Scientist: The target is a YARHG domain-containing protein from Aquificota, possibly just one domain of it: MRKLLFVLFLTLPALSKQIGITQEQFCHFSYTIYKGCYQRGLMPGVDCNTLSEGIKFGKGFNKKQVDYIKKSCKTGCFLGKNKFKLQSENVFVENCLK

The starting antibody Fv, numbered sequentially along each chain, is: VH: QVQLVQSGAEVKKPGSSVKVSCKASGGSISDFGISWVRQAPGQGLEWMGWIFASYDMTNYAQKFQGRVIITADESSNTAYMELNSLKSEDTAVYYCAKMKKIEGDSDDSYNTFVLDIWGQGTMVTVSS VL: DIVLTQTPLSLPVSLGDQASISCRSSQSLDDDDDDTSLHWYLQKPGQSPKLLIYKVSNRASGVPDRFSGSGSGTDFTLKISRVEAEDLGVYFCSQNYYLLDATFGAGTKLELK

The predicted pose of the binder on its target:
Amino acid sequence: MRKLLFVLFLTLPALSKQIGITQEQFCHFSYTIYKGCYQRGLMPGVDCNTLSEGIKFGKGFNKKQVDYIKKSCKTGCFLGKNKFKLQSENVFVENCLK
Amino acid sequence: QVQLVQSGAEVKKPGSSVKVSCKASGGSISDFGISWVRQAPGQGLEWMGWIFASYDMTNYAQKFQGRVIITADESSNTAYMELNSLKSEDTAVYYCAKMKKIEGDSDDSYNTFVLDIWGQGTMVTVSS
Amino acid sequence: DIVLTQTPLSLPVSLGDQASISCRSSQSLDDDDDDTSLHWYLQKPGQSPKLLIYKVSNRASGVPDRFSGSGSGTDFTLKISRVEAEDLGVYFCSQNYYLLDATFGAGTKLELK
Repeated sequence: MRKLLFVLFLTLPALSKQIGITQEQFCHFSYTIYKGCYQRGLMPGVDCNTLSEGIKFGKGFNKKQVDYIKKSCKTGCFLGKNKFKLQSENVFVENCLK
Repeated sequence: QVQLVQSGAEVKKPGSSVKVSCKASGGSISDFGISWVRQAPGQGLEWMGWIFASYDMTNYAQKFQGRVIITADESSNTAYMELNSLKSEDTAVYYCAKMKKIEGDSDDSYNTFVLDIWGQGTMVTVSS
Repeated sequence: DIVLTQTPLSLPVSLGDQASISCRSSQSLDDDDDDTSLHWYLQKPGQSPKLLIYKVSNRASGVPDRFSGSGSGTDFTLKISRVEAEDLGVYFCSQNYYLLDATFGAGTKLELK
């Protein structure tokens, strides 16, 4: 399937993500990861690089989406470790949609 | 008392790069973030980005994404800002500043930051 | 990006005057947690900027009580009840509503008539 759809689905992971979810849905999903990593950051002994690089991605995420989710996790974890407040889903999603 | 001392003025040609240093004393850059802010002659302040060295964490303003690299050397207690592909409009004074976390209404969280200690500034002139 | 518009850009005063500086944001800076990340800095002639007011109305250490800040939503004001010579310079508002990102207003120059 991927090889036969090479021209039309050269970016099959990217197209399936765009077809399967909107940018708004992606931003809300990214918030879920951000919040989870924040909660882990509140716990002692977590390494934020290890946490973010350990995220497993299913098929259908393109490199930009993977990079964004890893950055969101690292940021969330950092905020937790530094005891910054967790920003609201609305604020996070507004920034994500820019 | 934290103090930030920056490297000296530089004159650069368009297309080149500049790397400005910011050495901290009276405190460790392992304990606080460093922001970089620039000011073109007669103009306002423009935030460029920050680094929290102990967390290997950086963030850049969208305008400078891809051109700015902010680094730190904890062993020398020095932060650096490198700006690439210089243009004449990059002529400015470049400041480093210490980030201070400000507590929110809850005692257990910080809800913002401010720039409480500033370096003396570094004039970078880009001219042909 | 969140744009901060300061008015006036230049504010000529006599010593002893009351001064009022406006900062307007392109969007509300109030978030769901009733928290407002709007701050004021003063840059005196030939000097680096210095923190003046944080979180709308809180004076930084060593800032005289003639300085006061107020506002919410999109509209914020810095007031000086009685201008002194040491107050001259450029006043900047700043925000970090998205917490880790920041912008500044263009500045208001407080100067003698």

Every structure and effect here comes from computer prediction, and none has been confirmed by experiment.

The first design combines VH D107E and N111D in CDR-H3. Asp107 has no steady contact, and Asn111 only grazes the target's Lys85. What happens?

Colleague: The pair is predicted to impair binding severely, and no reliable pose emerges. Such sparse contacts don't explain the loss.

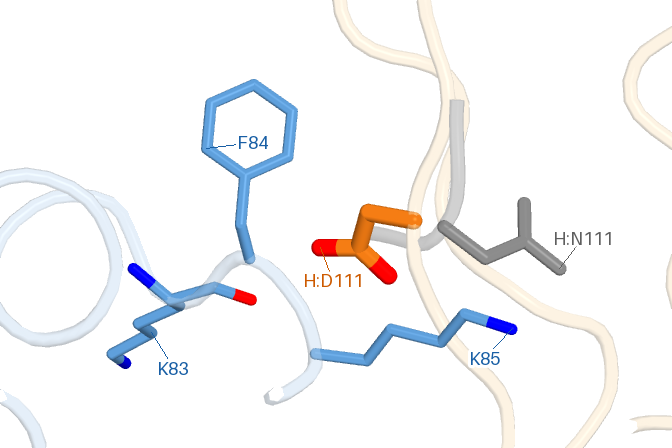
VH N111D is overlaid on the parent's pose near Lys83, Phe84 and Lys85, with the old side chain gray, the new one orange and target residues blue. In every panel, a dashed line is a polar contact in that particular model; only those that persist from model to model count as bonds in the text.

Scientist: And VH N111D alone, putting a negative charge near that lysine?

Colleague: It is predicted to impair binding, though less than the pair, and the pose is again uncertain. D107E probably added to the damage. A nearby lysine is evidently no guarantee that an acid helps.

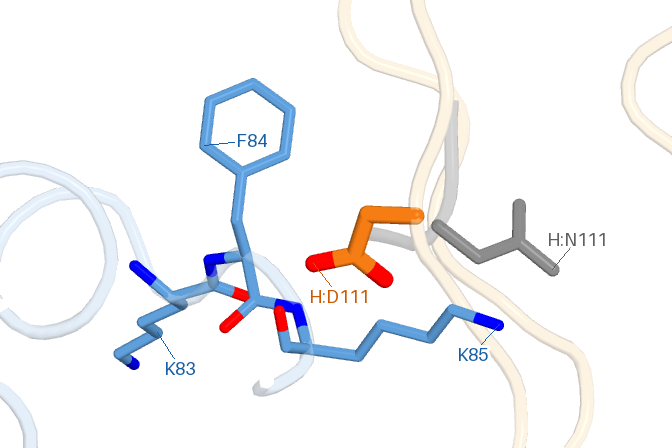
VH N111D is overlaid on the parent's pose beside target Lys83, Phe84 and Lys85.

Scientist: In CDR-L3, VL Tyr98 lies against the target's Val91, Glu94 and Asn95. What about Y98D?

Colleague: That is predicted to impair binding greatly, leaving no dependable pose. Aspartate likely gives up the ring's broad packing surface, and Glu94 may repel it.

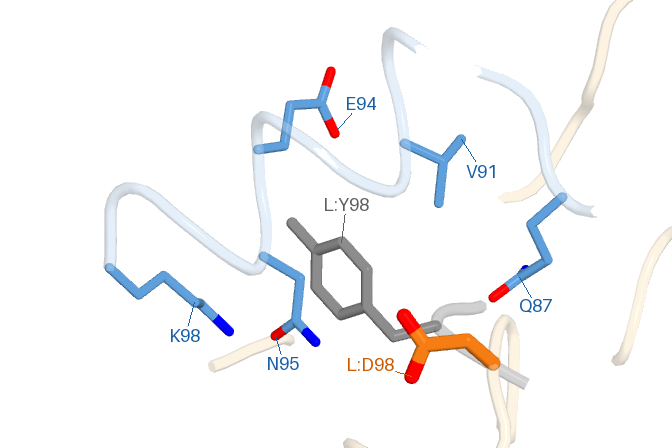
VL Y98D is overlaid on the parent's pose near target Gln87, Val91, Glu94, Asn95 and Lys98.

Scientist: Suppose that tyrosine becomes threonine, VL Y98T, alongside VH S109T, whose serine rests against the target's Lys85?

Colleague: Together they are predicted to impair binding, and the pose is unresolved. Losing the ring is a plausible cause, but the two changes can't be separated.

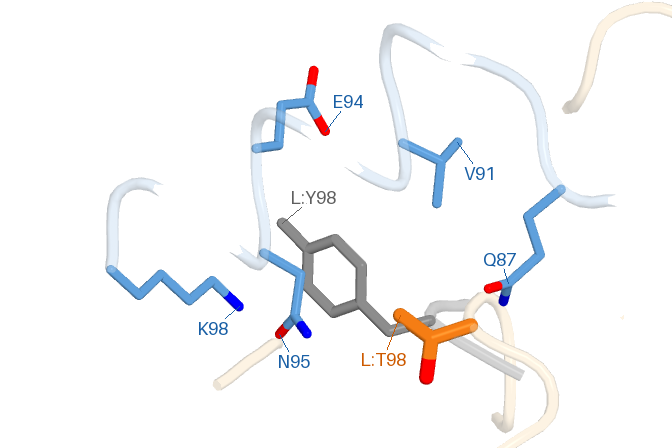
VL Y98T is shown with target Gln87, Val91, Glu94, Asn95 and Lys98.

Scientist: VL Asp101, also in CDR-L3, just brushes the target's Asn95. How does D101H fare?

Colleague: It is predicted to improve binding, so this design becomes the parent. The histidine hydrogen-bonds to the target's Gln87 and Asn95 and packs against Gln87. Its ring can donate and accept hydrogen bonds, which probably suits these amides. Elsewhere, VH Trp50 gains contact with target Phe78, while VH Thr58 loses a backbone hydrogen bond to target Lys71.

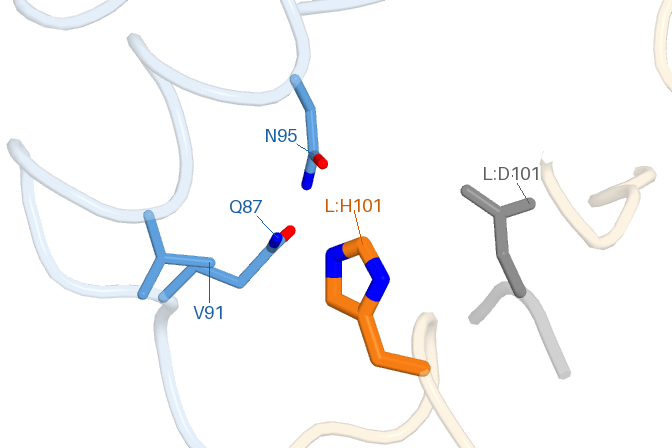
VL D101H is shown with target Gln87, Val91 and Asn95.

Scientist: VH Ser106 in CDR-H3 makes only glancing contact with the target's Lys83. What does S106Q do?

Colleague: It is predicted to impair binding sharply, with no trustworthy pose. The contacts don't say why, though the loop may need a small residue there to keep its shape.

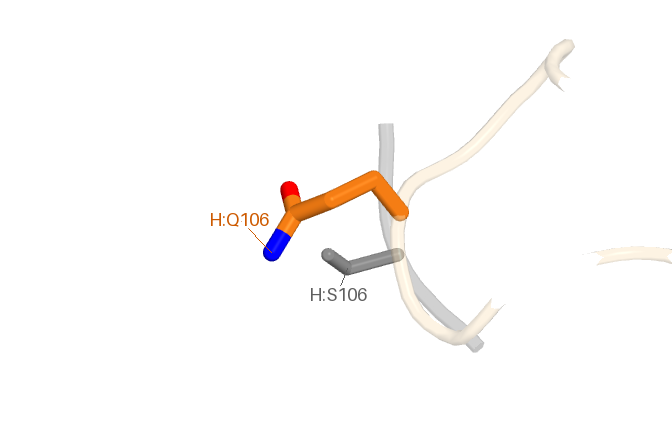
VH S106Q is overlaid on the parent's pose, with no target residue close enough to draw.

Scientist: In CDR-L1, VL Asp31 forms a salt bridge with the target's Lys85. What if we take D31Y?

Colleague: Predicted binding is essentially unchanged, and the parent stays. The tyrosine packs against Lys85, and the pose shifts. VH Tyr110 moves from Lys85 to target Lys83, with packing and a backbone hydrogen bond, and VH Tyr55 packs against target Asn82. VH Asp56 loses a salt bridge to target Lys74, and VH Asp107 its backbone bond to Lys83. The gains and losses seem to cancel.

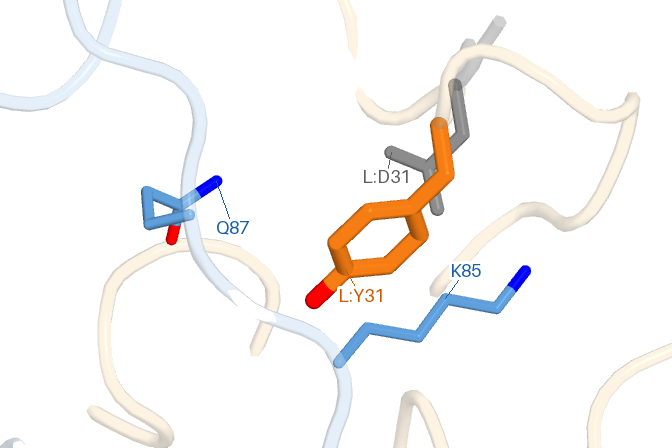
VL D31Y is shown with target Lys85 and Gln87, the old binder overlaid on the new pose.

Scientist: What about VH D107S with N111G? In this parent, both residues make backbone hydrogen bonds to the target's Lys83. Asn111 also bonds to the backbone of target Asn82 and packs against Lys83 and Phe84.

Colleague: This design is predicted to impair binding heavily. The backbone bonds to Lys83 survive, but glycine loses the packing and the Asn82 bond, and VH Trp50 leaves target Phe78. Backbone pairing alone appears insufficient, and glycine may loosen the loop, though D107S could share the blame.

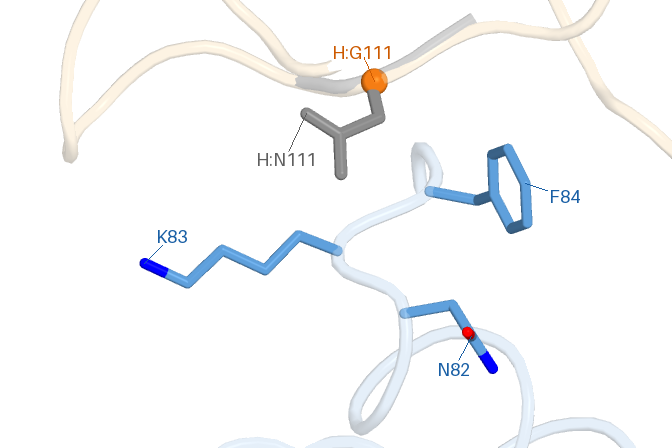
VH N111G is shown with target Asn82, Lys83 and Phe84.

Scientist: Back at VH Ser106, on the fringe of target Lys83, how about the hydrophobic S106I?

Colleague: It too is predicted to impair binding greatly, without a settled pose. Polar and nonpolar replacements both cost a lot, which suggests size or loop shape matters here.

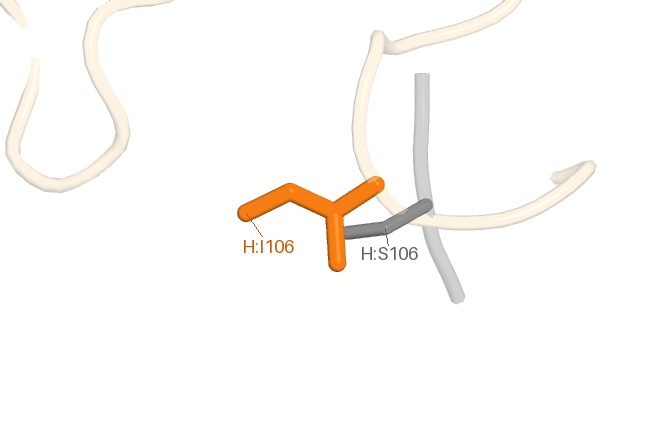
VH S106I is overlaid on the parent's pose, with no target residue within drawing range.

Scientist: VL Leu100 in CDR-L3 touches the target's Thr75 and Gln87. And L100V?

Colleague: The change is predicted to impair binding. Valine keeps Gln87 but loses Thr75, presumably because it is too short to span both.

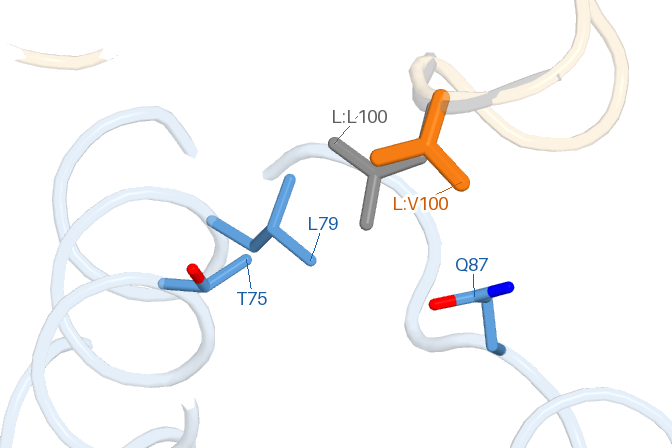
VL L100V is shown with target Thr75, Leu79 and Gln87.

Scientist: VL Tyr98 now lies along the target's Lys85, Leu86, Gln87 and Val91. What comes of Y98A?

Colleague: Alanine is predicted to impair binding. It retains only Gln87, and VH Trp50 loses target Phe78, although VL Tyr97 gains a hydrogen bond to Lys85. As with aspartate and threonine, a small side chain seems unable to cover this surface.

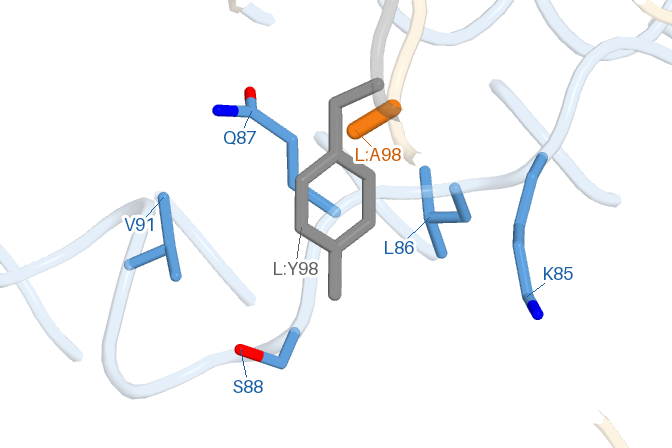
VL Y98A is shown with target Lys85, Leu86, Gln87, Ser88 and Val91.

Scientist: In CDR-H2, VH Tyr55 packs against the target's Phe78 and hydrogen-bonds to its Asn82. What does Y55H do?

Colleague: It leaves predicted binding about level, so we keep the tyrosine. Histidine holds on to Phe78 without the Asn82 bond, suggesting that the ring contact matters more.

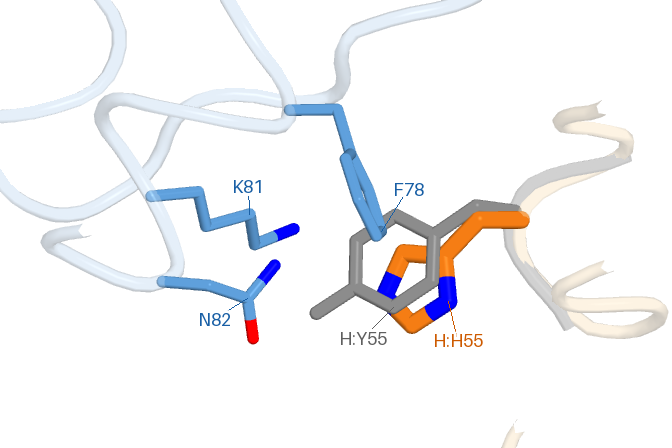
VH Y55H is shown with target Phe78, Lys81 and Asn82.

Scientist: And VH Y55L, at that same spot?

Colleague: Leucine is predicted to impair binding drastically, and no clear pose forms. Since histidine is tolerated, this site probably wants a flat aromatic ring, and hydrophobicity alone won't do.

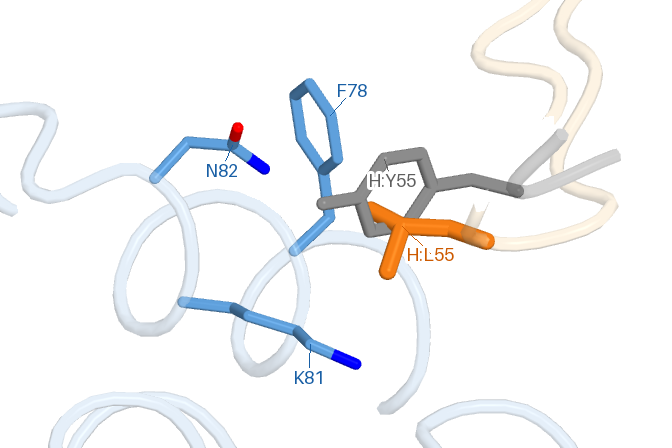
VH Y55L is shown with target Phe78, Lys81 and Asn82.

Scientist: In CDR-H3, VH Tyr110 rests on the target's Phe84 and Lys85, while VH Thr112 hardly reaches Phe84. What about Y110S with T112F?

Colleague: The combination is predicted to impair binding severely, with no reliable pose. A ring at 112 apparently can't stand in for the one at 110. Lost packing, added crowding or both could be responsible.

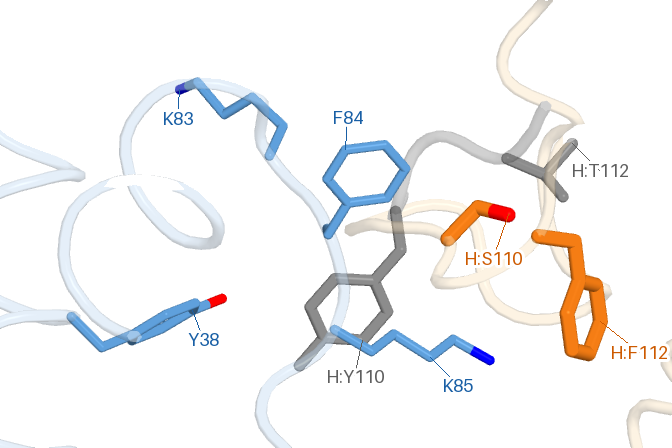
VH Y110S and T112F are shown with target Tyr38, Lys83, Phe84 and Lys85.

Scientist: VH Met57 in CDR-H2 lies against Lys74, Thr75 and Phe78 on a target helix. How does M57L do?

Colleague: It is predicted to improve binding and is carried into the new parent. Leucine packs against Thr75 and Phe78. VH Tyr55 and Thr58 gain backbone hydrogen bonds to target Lys74 and Lys71, respectively, while VH Trp50 loses Phe78 and VH Asp56 its Lys74 salt bridge. The more compact, less flexible leucine may let the loop sit better against the helix.

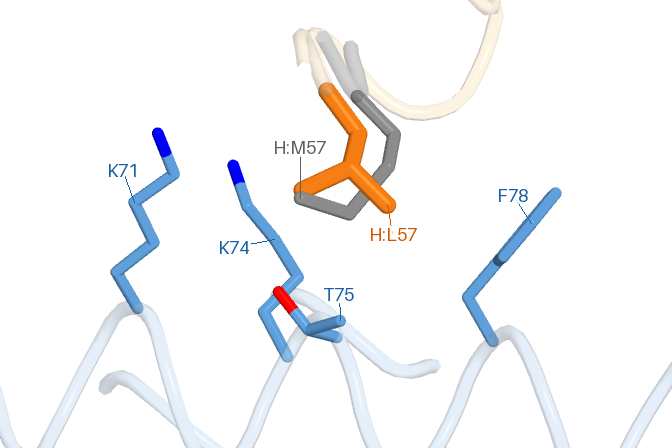
VH M57L is shown with target Lys71, Lys74, Thr75 and Phe78.

Scientist: Now take VH N111D with VL L99I. Asn111 still bonds to the backbone of target Asn82 and Lys83 and packs against Lys83 and Phe84. Leu99, in CDR-L3, touches target Phe78, Leu79 and Phe84.

Colleague: Together they are predicted to improve binding, and both are kept. Asp111 retains the packing and the Lys83 backbone bond but drops Asn82, whose backbone VH Lys101 now bonds in place of its side chain. Ile99 keeps Leu79 and Phe84 and gives up Phe78, which VH Trp50 regains. An acid may suit this lysine-rich loop once position 111 sits closely against it. But N111D alone was unfavorable in the starting design, so either the new surroundings help or L99I outweighs it. Neither change can be credited alone.

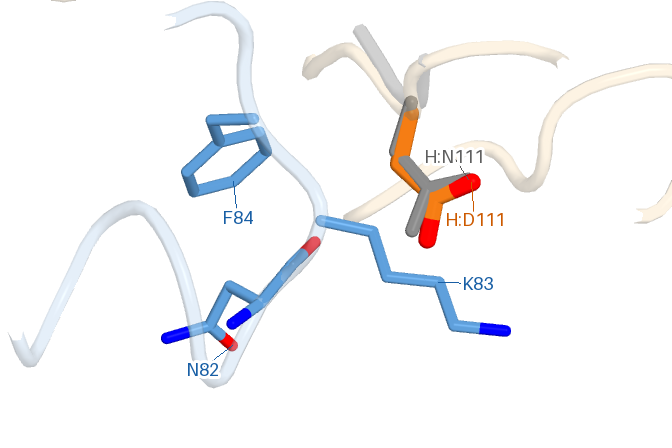
VH N111D is shown with target Asn82, Lys83 and Phe84.

Scientist: Which design is best overall?

Colleague: That one, carrying VH M57L and N111D with VL L99I and D101H. Its modelled interface is confident, and the changes are predicted to improve binding greatly over the start. Its sequence is: VH: QVQLVQSGAEVKKPGSSVKVSCKASGGSISDFGISWVRQAPGQGLEWMGWIFASYDLTNYAQKFQGRVIITADESSNTAYMELNSLKSEDTAVYYCAKMKKIEGDSDDSYDTFVLDIWGQGTMVTVSS VL: DIVLTQTPLSLPVSLGDQASISCRSSQSLDDDDDDTSLHWYLQKPGQSPKLLIYKVSNRASGVPDRFSGSGSGTDFTLKISRVEAEDLGVYFCSQNYYILHATFGAGTKLELK

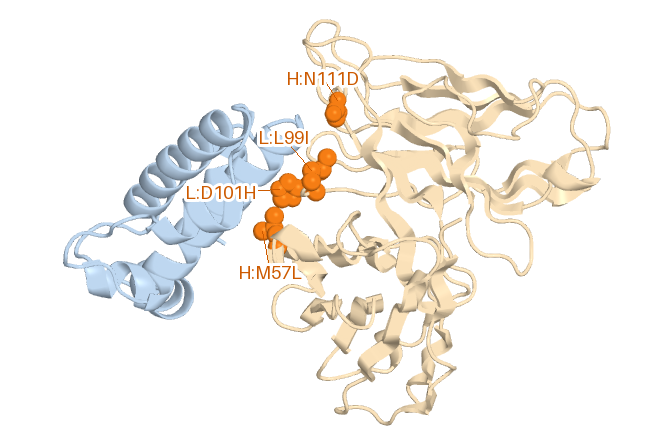
The whole final complex is shown with the target pale blue, the binder pale orange and side chains that differ from the start as orange spheres.

Scientist: So what does this target want from a binder?

Colleague: The predictions favor aromatic and hydrophobic cover for its Phe78, Leu79 and Phe84. VH Trp50, Phe52, Tyr55 and Leu57 gather around Phe78, with a ring preferred at 55 and leucine over methionine at 57. VL Ile99 meets Leu79 and Phe84, and VL Leu100 has the length to reach Thr75.

Along the target loop from Lys83 to Gln87, they favor tyrosines at VH 110 and VL 98, and a residue at VH 111 that both packs and pairs with the backbone. VL His101 supplies hydrogen bonds to target Gln87 and Asn95. VL Asp31 and Asp34 form salt bridges with target Lys85, though tyrosine serves about as well at 31.

They argue against shrinking VL Tyr98 or Leu100, putting leucine at VH 55, or enlarging VH Ser106. Even CDR-H3 residues with little target contact call for caution, as does adding an acid merely because a lysine is near.